# Tuning an antibody against RelE/StbE

The target is the bacterial mRNA interferase RelE/StbE: MKKIAYSRDALKTLARMPANTAKLIRSKIEQYAADPASLANNVKALKGMTGVSRLRVGDWRVVFSETGEVISIIKVAPRGNAYD

The starting antibody Fv, numbered sequentially along each chain: VH: EVQLQQSGGELAKPGASVKMSCKSSGYTFNSFSIHWAKQAAGAGLEWIGYIDLSRGKIAYNAAFKGKATLAADKSSSTAYMAAAALTSEDSAVYYCARAEITRLDYWGQGTTLTVSS VL: DVLMTQAPLTLPVSLGDQASISCRSSQALLHEYFGNLVEWYLQKPGQSPALLIYKASNRASGVPDRFSGSGSGTDFTLKISRVEAEDLGVYYCFQGKKEVKTFGGGTKLEIK

All structures and outcomes here come from computation, so they are predictions that no measurement has checked.

## 1. Heavy S31T, heavy T102V, light F34E

Would these swaps make the complex more or less stable?

Result: Far less stable, by prediction.

In the template (the best design so far), light Phe34 rests against the target's Met49, Val52, Val63 and Ile74. Heavy Ser31 hydrogen-bonds to the backbone of target Gly68, and heavy Thr102 touches Met49. The mutant cannot be placed reliably. A charge on that greasy patch is a likely culprit, though the swaps are not separated.

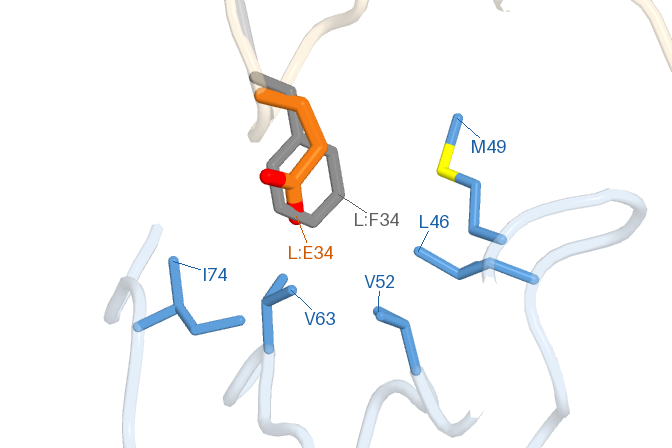
Light F34E laid onto the template's pose, with the old side chain gray, the new one orange, and target Leu46, Met49, Val52, Val63 and Ile74 blue. Dashes in these pictures mark polar contacts in a single prediction; some don't hold up in repeat predictions, and the text doesn't count them.

## 2. Light F34K

Is this mutant a gain or a loss for binding?

Result: A large predicted loss.

This swap alone leaves the antibody without a dependable pose. Lysine has a long hydrocarbon stem, but its charged tip needs water or a polar partner. The hydrophobic patch under light Phe34 probably offers neither.

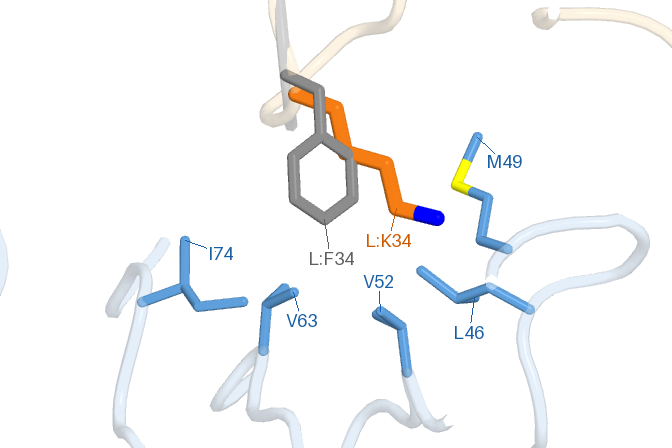
Light F34K laid onto the template's pose, near target Met49, Val52, Val63 and Ile74.

## 3. Heavy Y50L, light Y33L, light L37V

What happens to binding if these go in?

Result: Predicted binding decreases.

Heavy Tyr50 hydrogen-bonds to the backbone of target Gly48, light Tyr33 lies against target Val63 and Ala77, and light Leu37 grazes target Met49. Leucine has neither tyrosine's hydroxyl nor its flat face, which may matter, but the mutant's pose is too uncertain to tell.

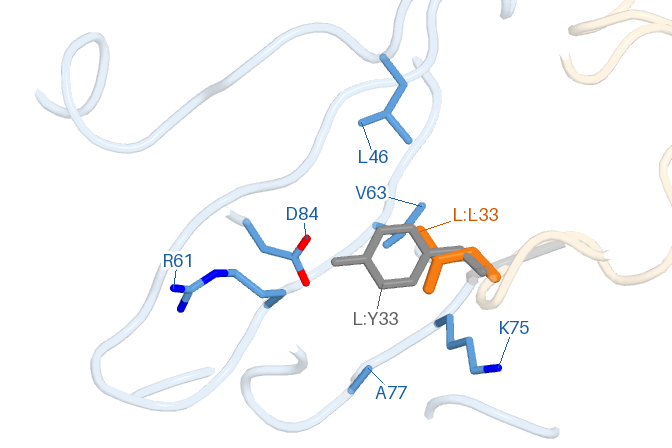
Light Y33L laid onto the template's pose, near target Arg61, Val63 and Ala77.

## 4. Heavy D52H, heavy I101L, light Y33I

Does this mutant bind more or less avidly than the template?

Result: Much less avidly, the model predicts.

Heavy Ile101, in CDR-H3, nestles against target Met49 and Val52 while its backbone hydrogen-bonds to that of Thr50. Heavy Asp52 only brushes the same target loop. No trustworthy pose emerges. Light Tyr33 has again lost its ring, but the other swaps could also be responsible.

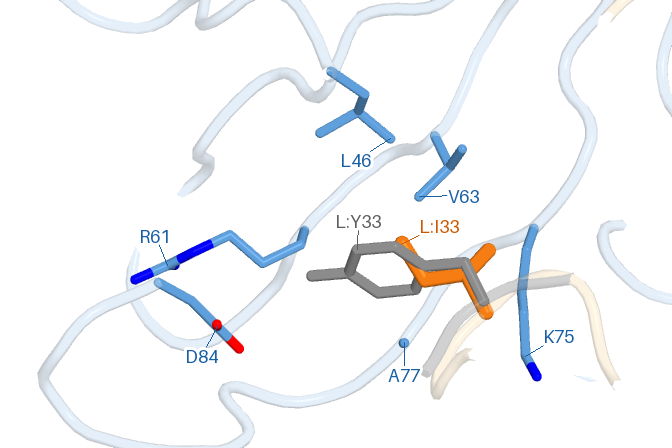
Light Y33I laid onto the template's pose, near target Arg61, Val63 and Ala77.

## 5. Heavy R55N, light E32S, light F34M

Are these swaps beneficial for engaging the target?

Result: No, they are predicted to make little difference.

Heavy Asn55 gives up arginine's hydrogen bonds to target Val52 and Ser53. Meanwhile light Ser32 hydrogen-bonds to target Asp84, which the glutamate hardly reached. Light Met34 keeps most of the hydrophobic patch, losing Val63, so a flexible nonpolar side chain seems acceptable there. Gains and losses may be cancelling.

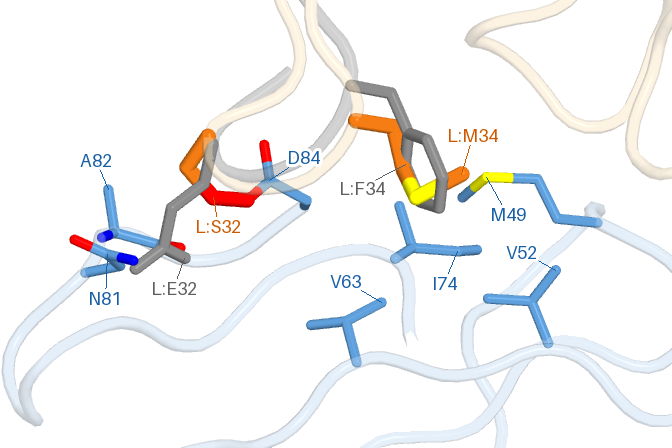
Light F34M and E32S, with target Met49, Val52, Val63, Ile74 and Asp84.

## 6. Heavy S33A

Is this mutant a stronger binder?

Result: No, it is expected to bind about as well.

Heavy Ser33 hydrogen-bonds to target Thr50. Alanine loses that bond but stays in contact, and heavy Asp52 now meets Thr50 too. The hydroxyl appears dispensable, perhaps because its bond only repays the cost of shedding water.

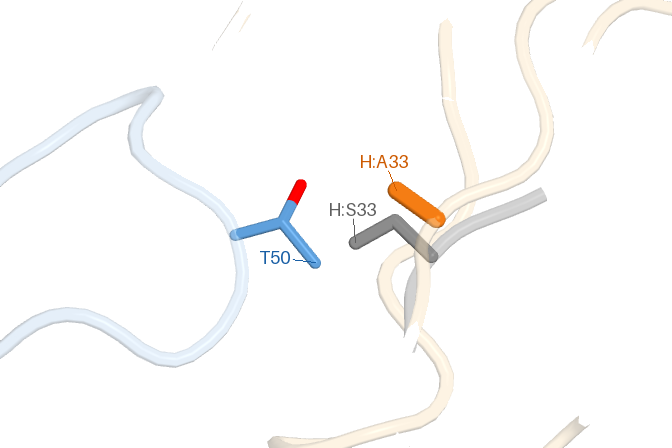
Heavy S33A beside target Thr50.

## 7. Heavy D52N, light E32Y, light F34I

Would the complex be more or less stable with these swaps?

Result: More stable, by prediction, and this mutant becomes the template.

Light Tyr32 reaches the target's C-terminal stretch, touching Ala77, Gly80 and Tyr83 and hydrogen-bonding to the backbone of Pro78. Its neighbors, light His31 and Tyr33, also pick up target Tyr83. Light Ile34 stays on hydrophobic ground, now target Leu46 and Met49.

Heavy Asn52, whose amide can donate a hydrogen bond as aspartate cannot, bonds to the backbone of target Met49. Heavy Arg55 loses some of its hold. This mutant alone cannot apportion the credit.

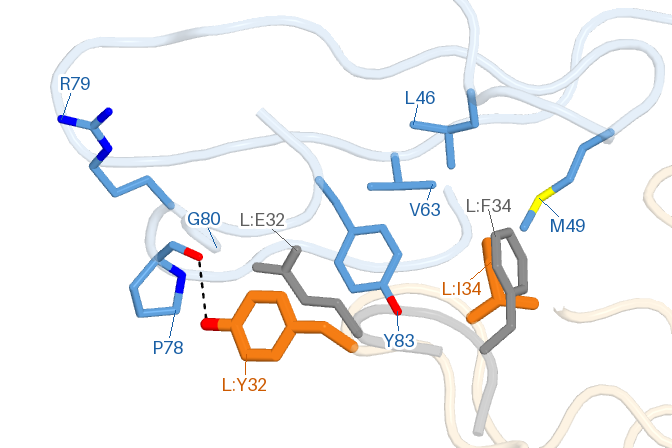
Light F34I and E32Y, with target Leu46, Met49, Pro78, Gly80 and Tyr83.

## 8. Heavy S33T, heavy R55G, heavy A99T

Does this combination gain or lose binding?

Result: It loses heavily in the model.

Heavy Ser33 and Ala99 both sit by target Thr50, and heavy Arg55 touches target Ala45. Branched threonines may crowd Thr50, while glycine removes the Ala45 contact and could loosen CDR-H2. With no reliable pose, these remain guesses.

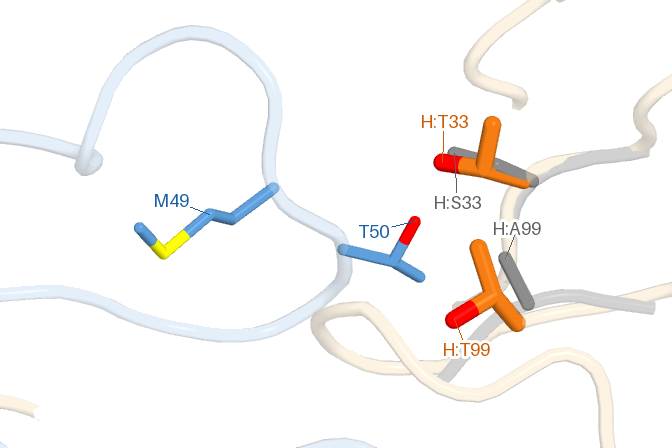
Heavy S33T and A99T laid onto the template's pose, near target Met49 and Thr50.

## 9. Heavy F32Y, heavy E100I, light Y32E

Suppose we introduce these. What happens to binding?

Result: Binding is predicted to drop.

Heavy Tyr32 keeps target Thr67 but loses Thr50, and heavy Ile100 settles against Thr67. Light Glu32 trades the tyrosine's broad contact for a touch on target Ala82, and light His31 and Tyr33 let go of target Tyr83. That retreat of CDR-L1 is a plausible cause.

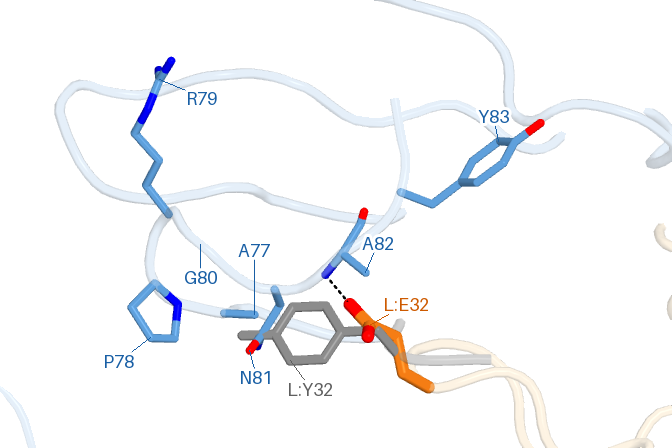
Light Y32E, with target Ala77, Pro78, Gly80, Ala82 and Tyr83.

## 10. Heavy F32Q, heavy S33L, heavy A99H

Would this mutant hold the target more or less avidly?

Result: Far less avidly, according to the prediction.

Heavy Gln32 loses the ring's contacts with target Thr50 and Thr67. Heavy Leu33 touches Thr50 without hydrogen-bonding, and heavy His99 finds no lasting partner. Tellingly, heavy Ile101 loses its backbone bond to Thr50, suggesting that added bulk pushes the target loop out of place.

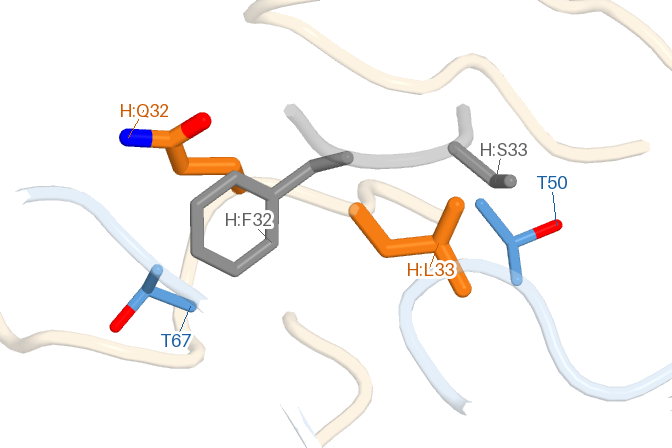
Heavy S33L and F32Q, with target Thr50 and Thr67.

## 11. Heavy A99Q, light Y33D, light K101Y

Can these swaps be regarded as beneficial?

Result: No, they are predicted to be very detrimental.

Light Tyr33 now spans target Arg61, Val63, Ala77 and Tyr83, a surface too broad for aspartate to cover. Light Lys101 hydrogen-bonds to the backbone of target Gly48, and heavy Gln99 adds bulk near target Thr50. The mutant has no convincing pose, and any of these swaps could contribute.

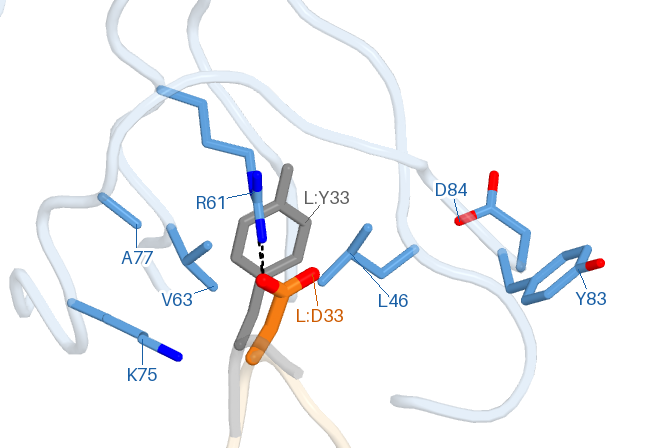
Light Y33D, with target Arg61, Val63, Ala77, Tyr83 and Asp84.

## 12. Heavy R55Y, heavy E100T, heavy I101M

Do these make a stronger binder?

Result: No, the predicted binder is much weaker.

Heavy Arg55 touches target Ala45, and heavy Glu100 skims the surface. Heavy Ile101 has the most to lose: methionine is floppier and may brace target Met49 and Val52 less well. The mutant's placement is too doubtful to confirm that.

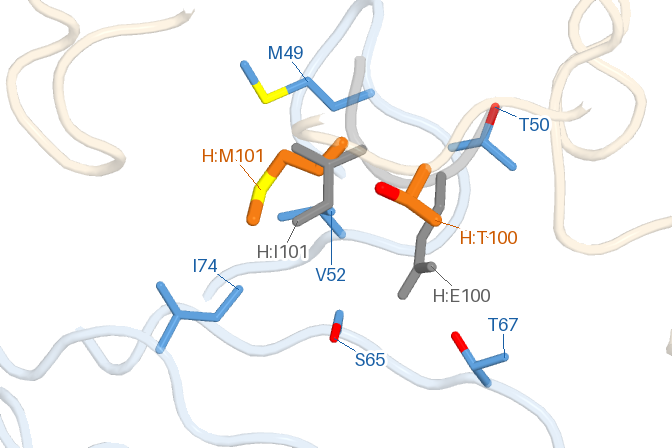
Heavy I101M and E100T, with target Met49, Thr50, Val52, Ser65 and Thr67.

## 13. Light Y32E

Would this swap alone leave the complex more or less stable?

Result: Less stable, as modelled.

Glutamate still touches target Tyr83, but loses Ala77, Gly80 and the backbone bond to Pro78. Light His31 also slips off Tyr83. This isolates light Tyr32 as a contributor, probably because its ring covers the target loop while its hydroxyl can donate a hydrogen bond.

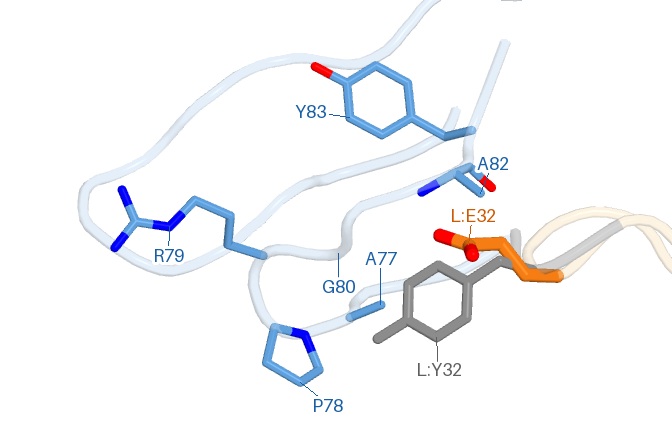
Light Y32E, with target Ala77, Pro78, Gly80 and Tyr83.

## 14. Heavy S33G

Is this swap a gain or a loss for binding?

Result: A predicted gain, and the mutant becomes the template.

Glycine gives up the hydrogen bond to target Thr50 and hardly touches it, and heavy Phe32 loses Thr50 as well. The contacts do not explain the improvement. Extra room or backbone freedom may help the loops settle, which would fit alanine being neutral and larger residues appearing only in poor mutants.

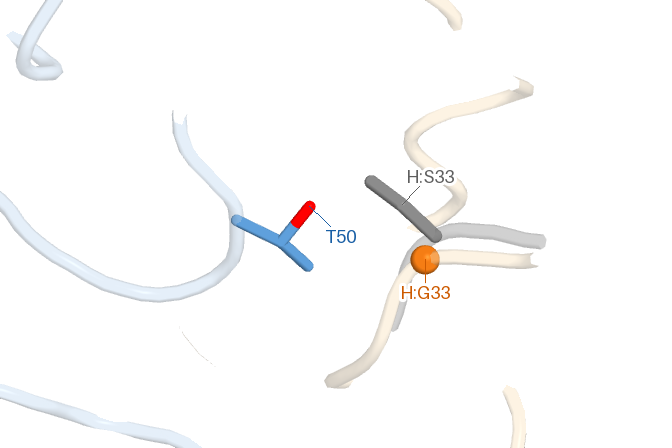
Heavy S33G beside target Thr50.

## 15. Light Y32T

What does this swap do to binding?

Result: Predicted binding falls sharply.

In the current template, light Tyr32 lies along target Arg79, Gly80 and Tyr83, with hydrogen bonds to Lys75 and Pro78. Threonine only grazes Lys75, and light His31 and Tyr33 both lose Tyr83. A hydroxyl apparently does little here without the ring's reach.

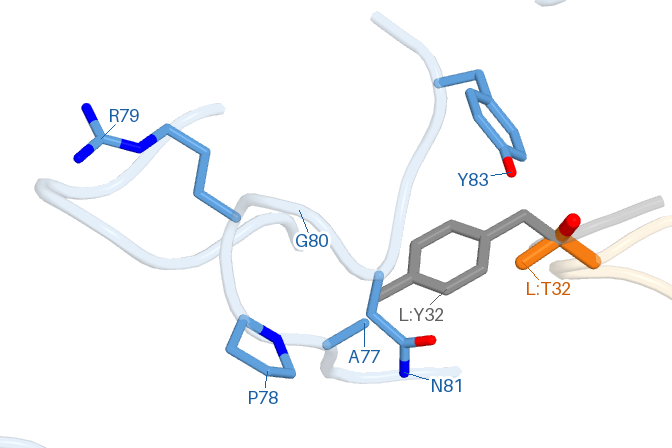
Light Y32T, with target Pro78, Arg79, Gly80 and Tyr83.

## 16. Heavy F32W, heavy S54D, heavy I101V

Does this mutant bind more or less avidly than the template?

Result: About equally avidly in the prediction, so the template stays.

Heavy Trp32 keeps target Thr67, and heavy Asp54 makes no lasting contact. Heavy Val101, branched next to the backbone like isoleucine, preserves the contacts with target Met49 and Val52 and the bond to Thr50. Elsewhere, heavy Asn52 gains a hydrogen bond to Thr50 while light Tyr32 loses its bond to target Pro78, perhaps evening things out.

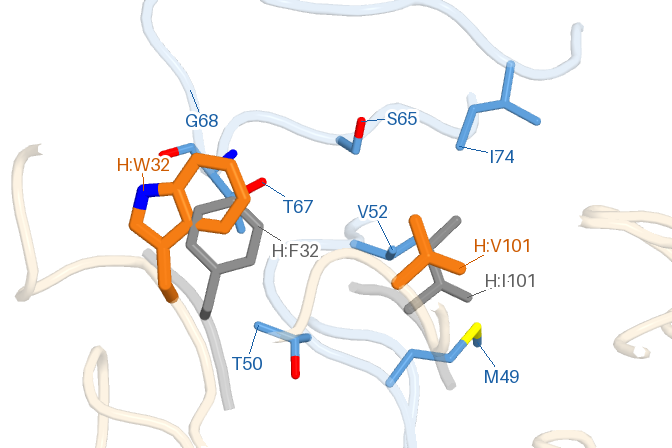
Heavy I101V and F32W, with target Met49, Thr50, Val52 and Thr67.

## 17. Heavy I101L, light Y33D, light G96Y

Do these swaps help engage the target?

Result: No, they are expected to do serious harm.

Leucine shifts the branch point at heavy 101, and light Tyr96 adds a ring where glycine sits close to target Gly48. Light Asp33 removes a broad contact and could repel target Asp84, to which the tyrosine hydrogen-bonds. No credible pose is found, so the blame cannot be divided.

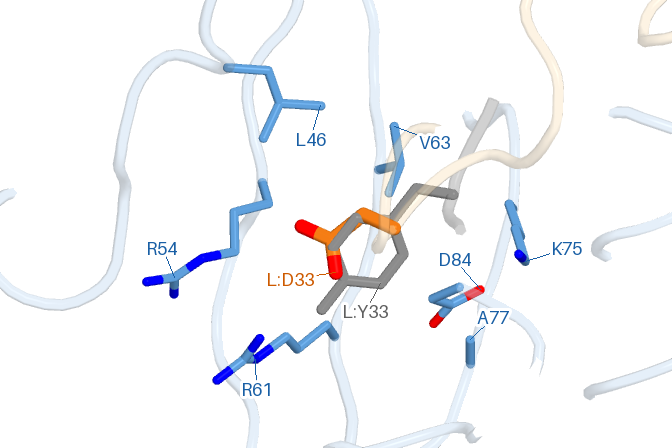
Light Y33D, with target Arg61, Val63, Ala77 and Asp84.

## What this target wants

The best design is mutant 14, carrying heavy S33G and D52N with light E32Y and F34I: VH: EVQLQQSGGELAKPGASVKMSCKSSGYTFNSFGIHWAKQAAGAGLEWIGYINLSRGKIAYNAAFKGKATLAADKSSSTAYMAAAALTSEDSAVYYCARAEITRLDYWGQGTTLTVSS VL: DVLMTQAPLTLPVSLGDQASISCRSSQALLHYYIGNLVEWYLQKPGQSPALLIYKASNRASGVPDRFSGSGSGTDFTLKISRVEAEDLGVYYCFQGKKEVKTFGGGTKLEIK

It is predicted to bind far better than the starting antibody, with moderate confidence in the modelled interface.

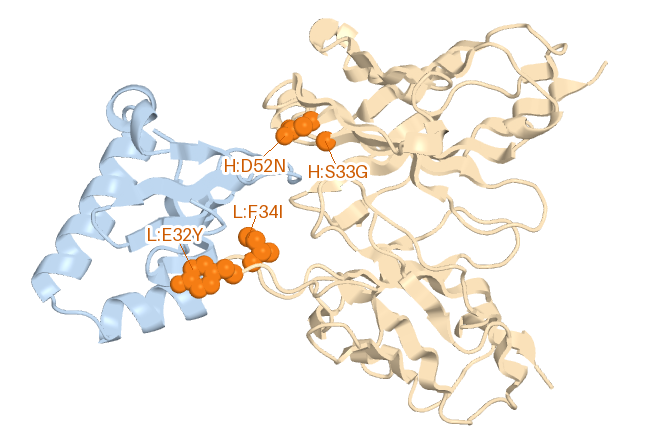
The final complex, with the target pale blue, the binder pale orange and the changed side chains as orange spheres.

The predictions favor a tyrosine at light 32 to cover the target's Pro78 to Tyr83 stretch, where glutamate and threonine both do worse. They also favor keeping light Tyr33 across target Arg61, Val63 and Ala77, though it is only ever replaced alongside other swaps. Light 34 suits a nonpolar side chain, such as isoleucine, against target Leu46 and Met49.

Around the target's Gly48 to Val52 stretch, the favored arrangement has isoleucine or perhaps valine at heavy 101, with its backbone bond to Thr50 intact. Heavy Asn52 and light Lys101 hydrogen-bond to the target backbone, and glycine does best at heavy 33. Nearby, an aromatic at heavy 32 meets target Thr67.

The predictions argue most directly against charge at light 34 and losing the ring at light 32. Less certainly, they warn against bulk at heavy 33 and 99, and against leucine or methionine at heavy 101.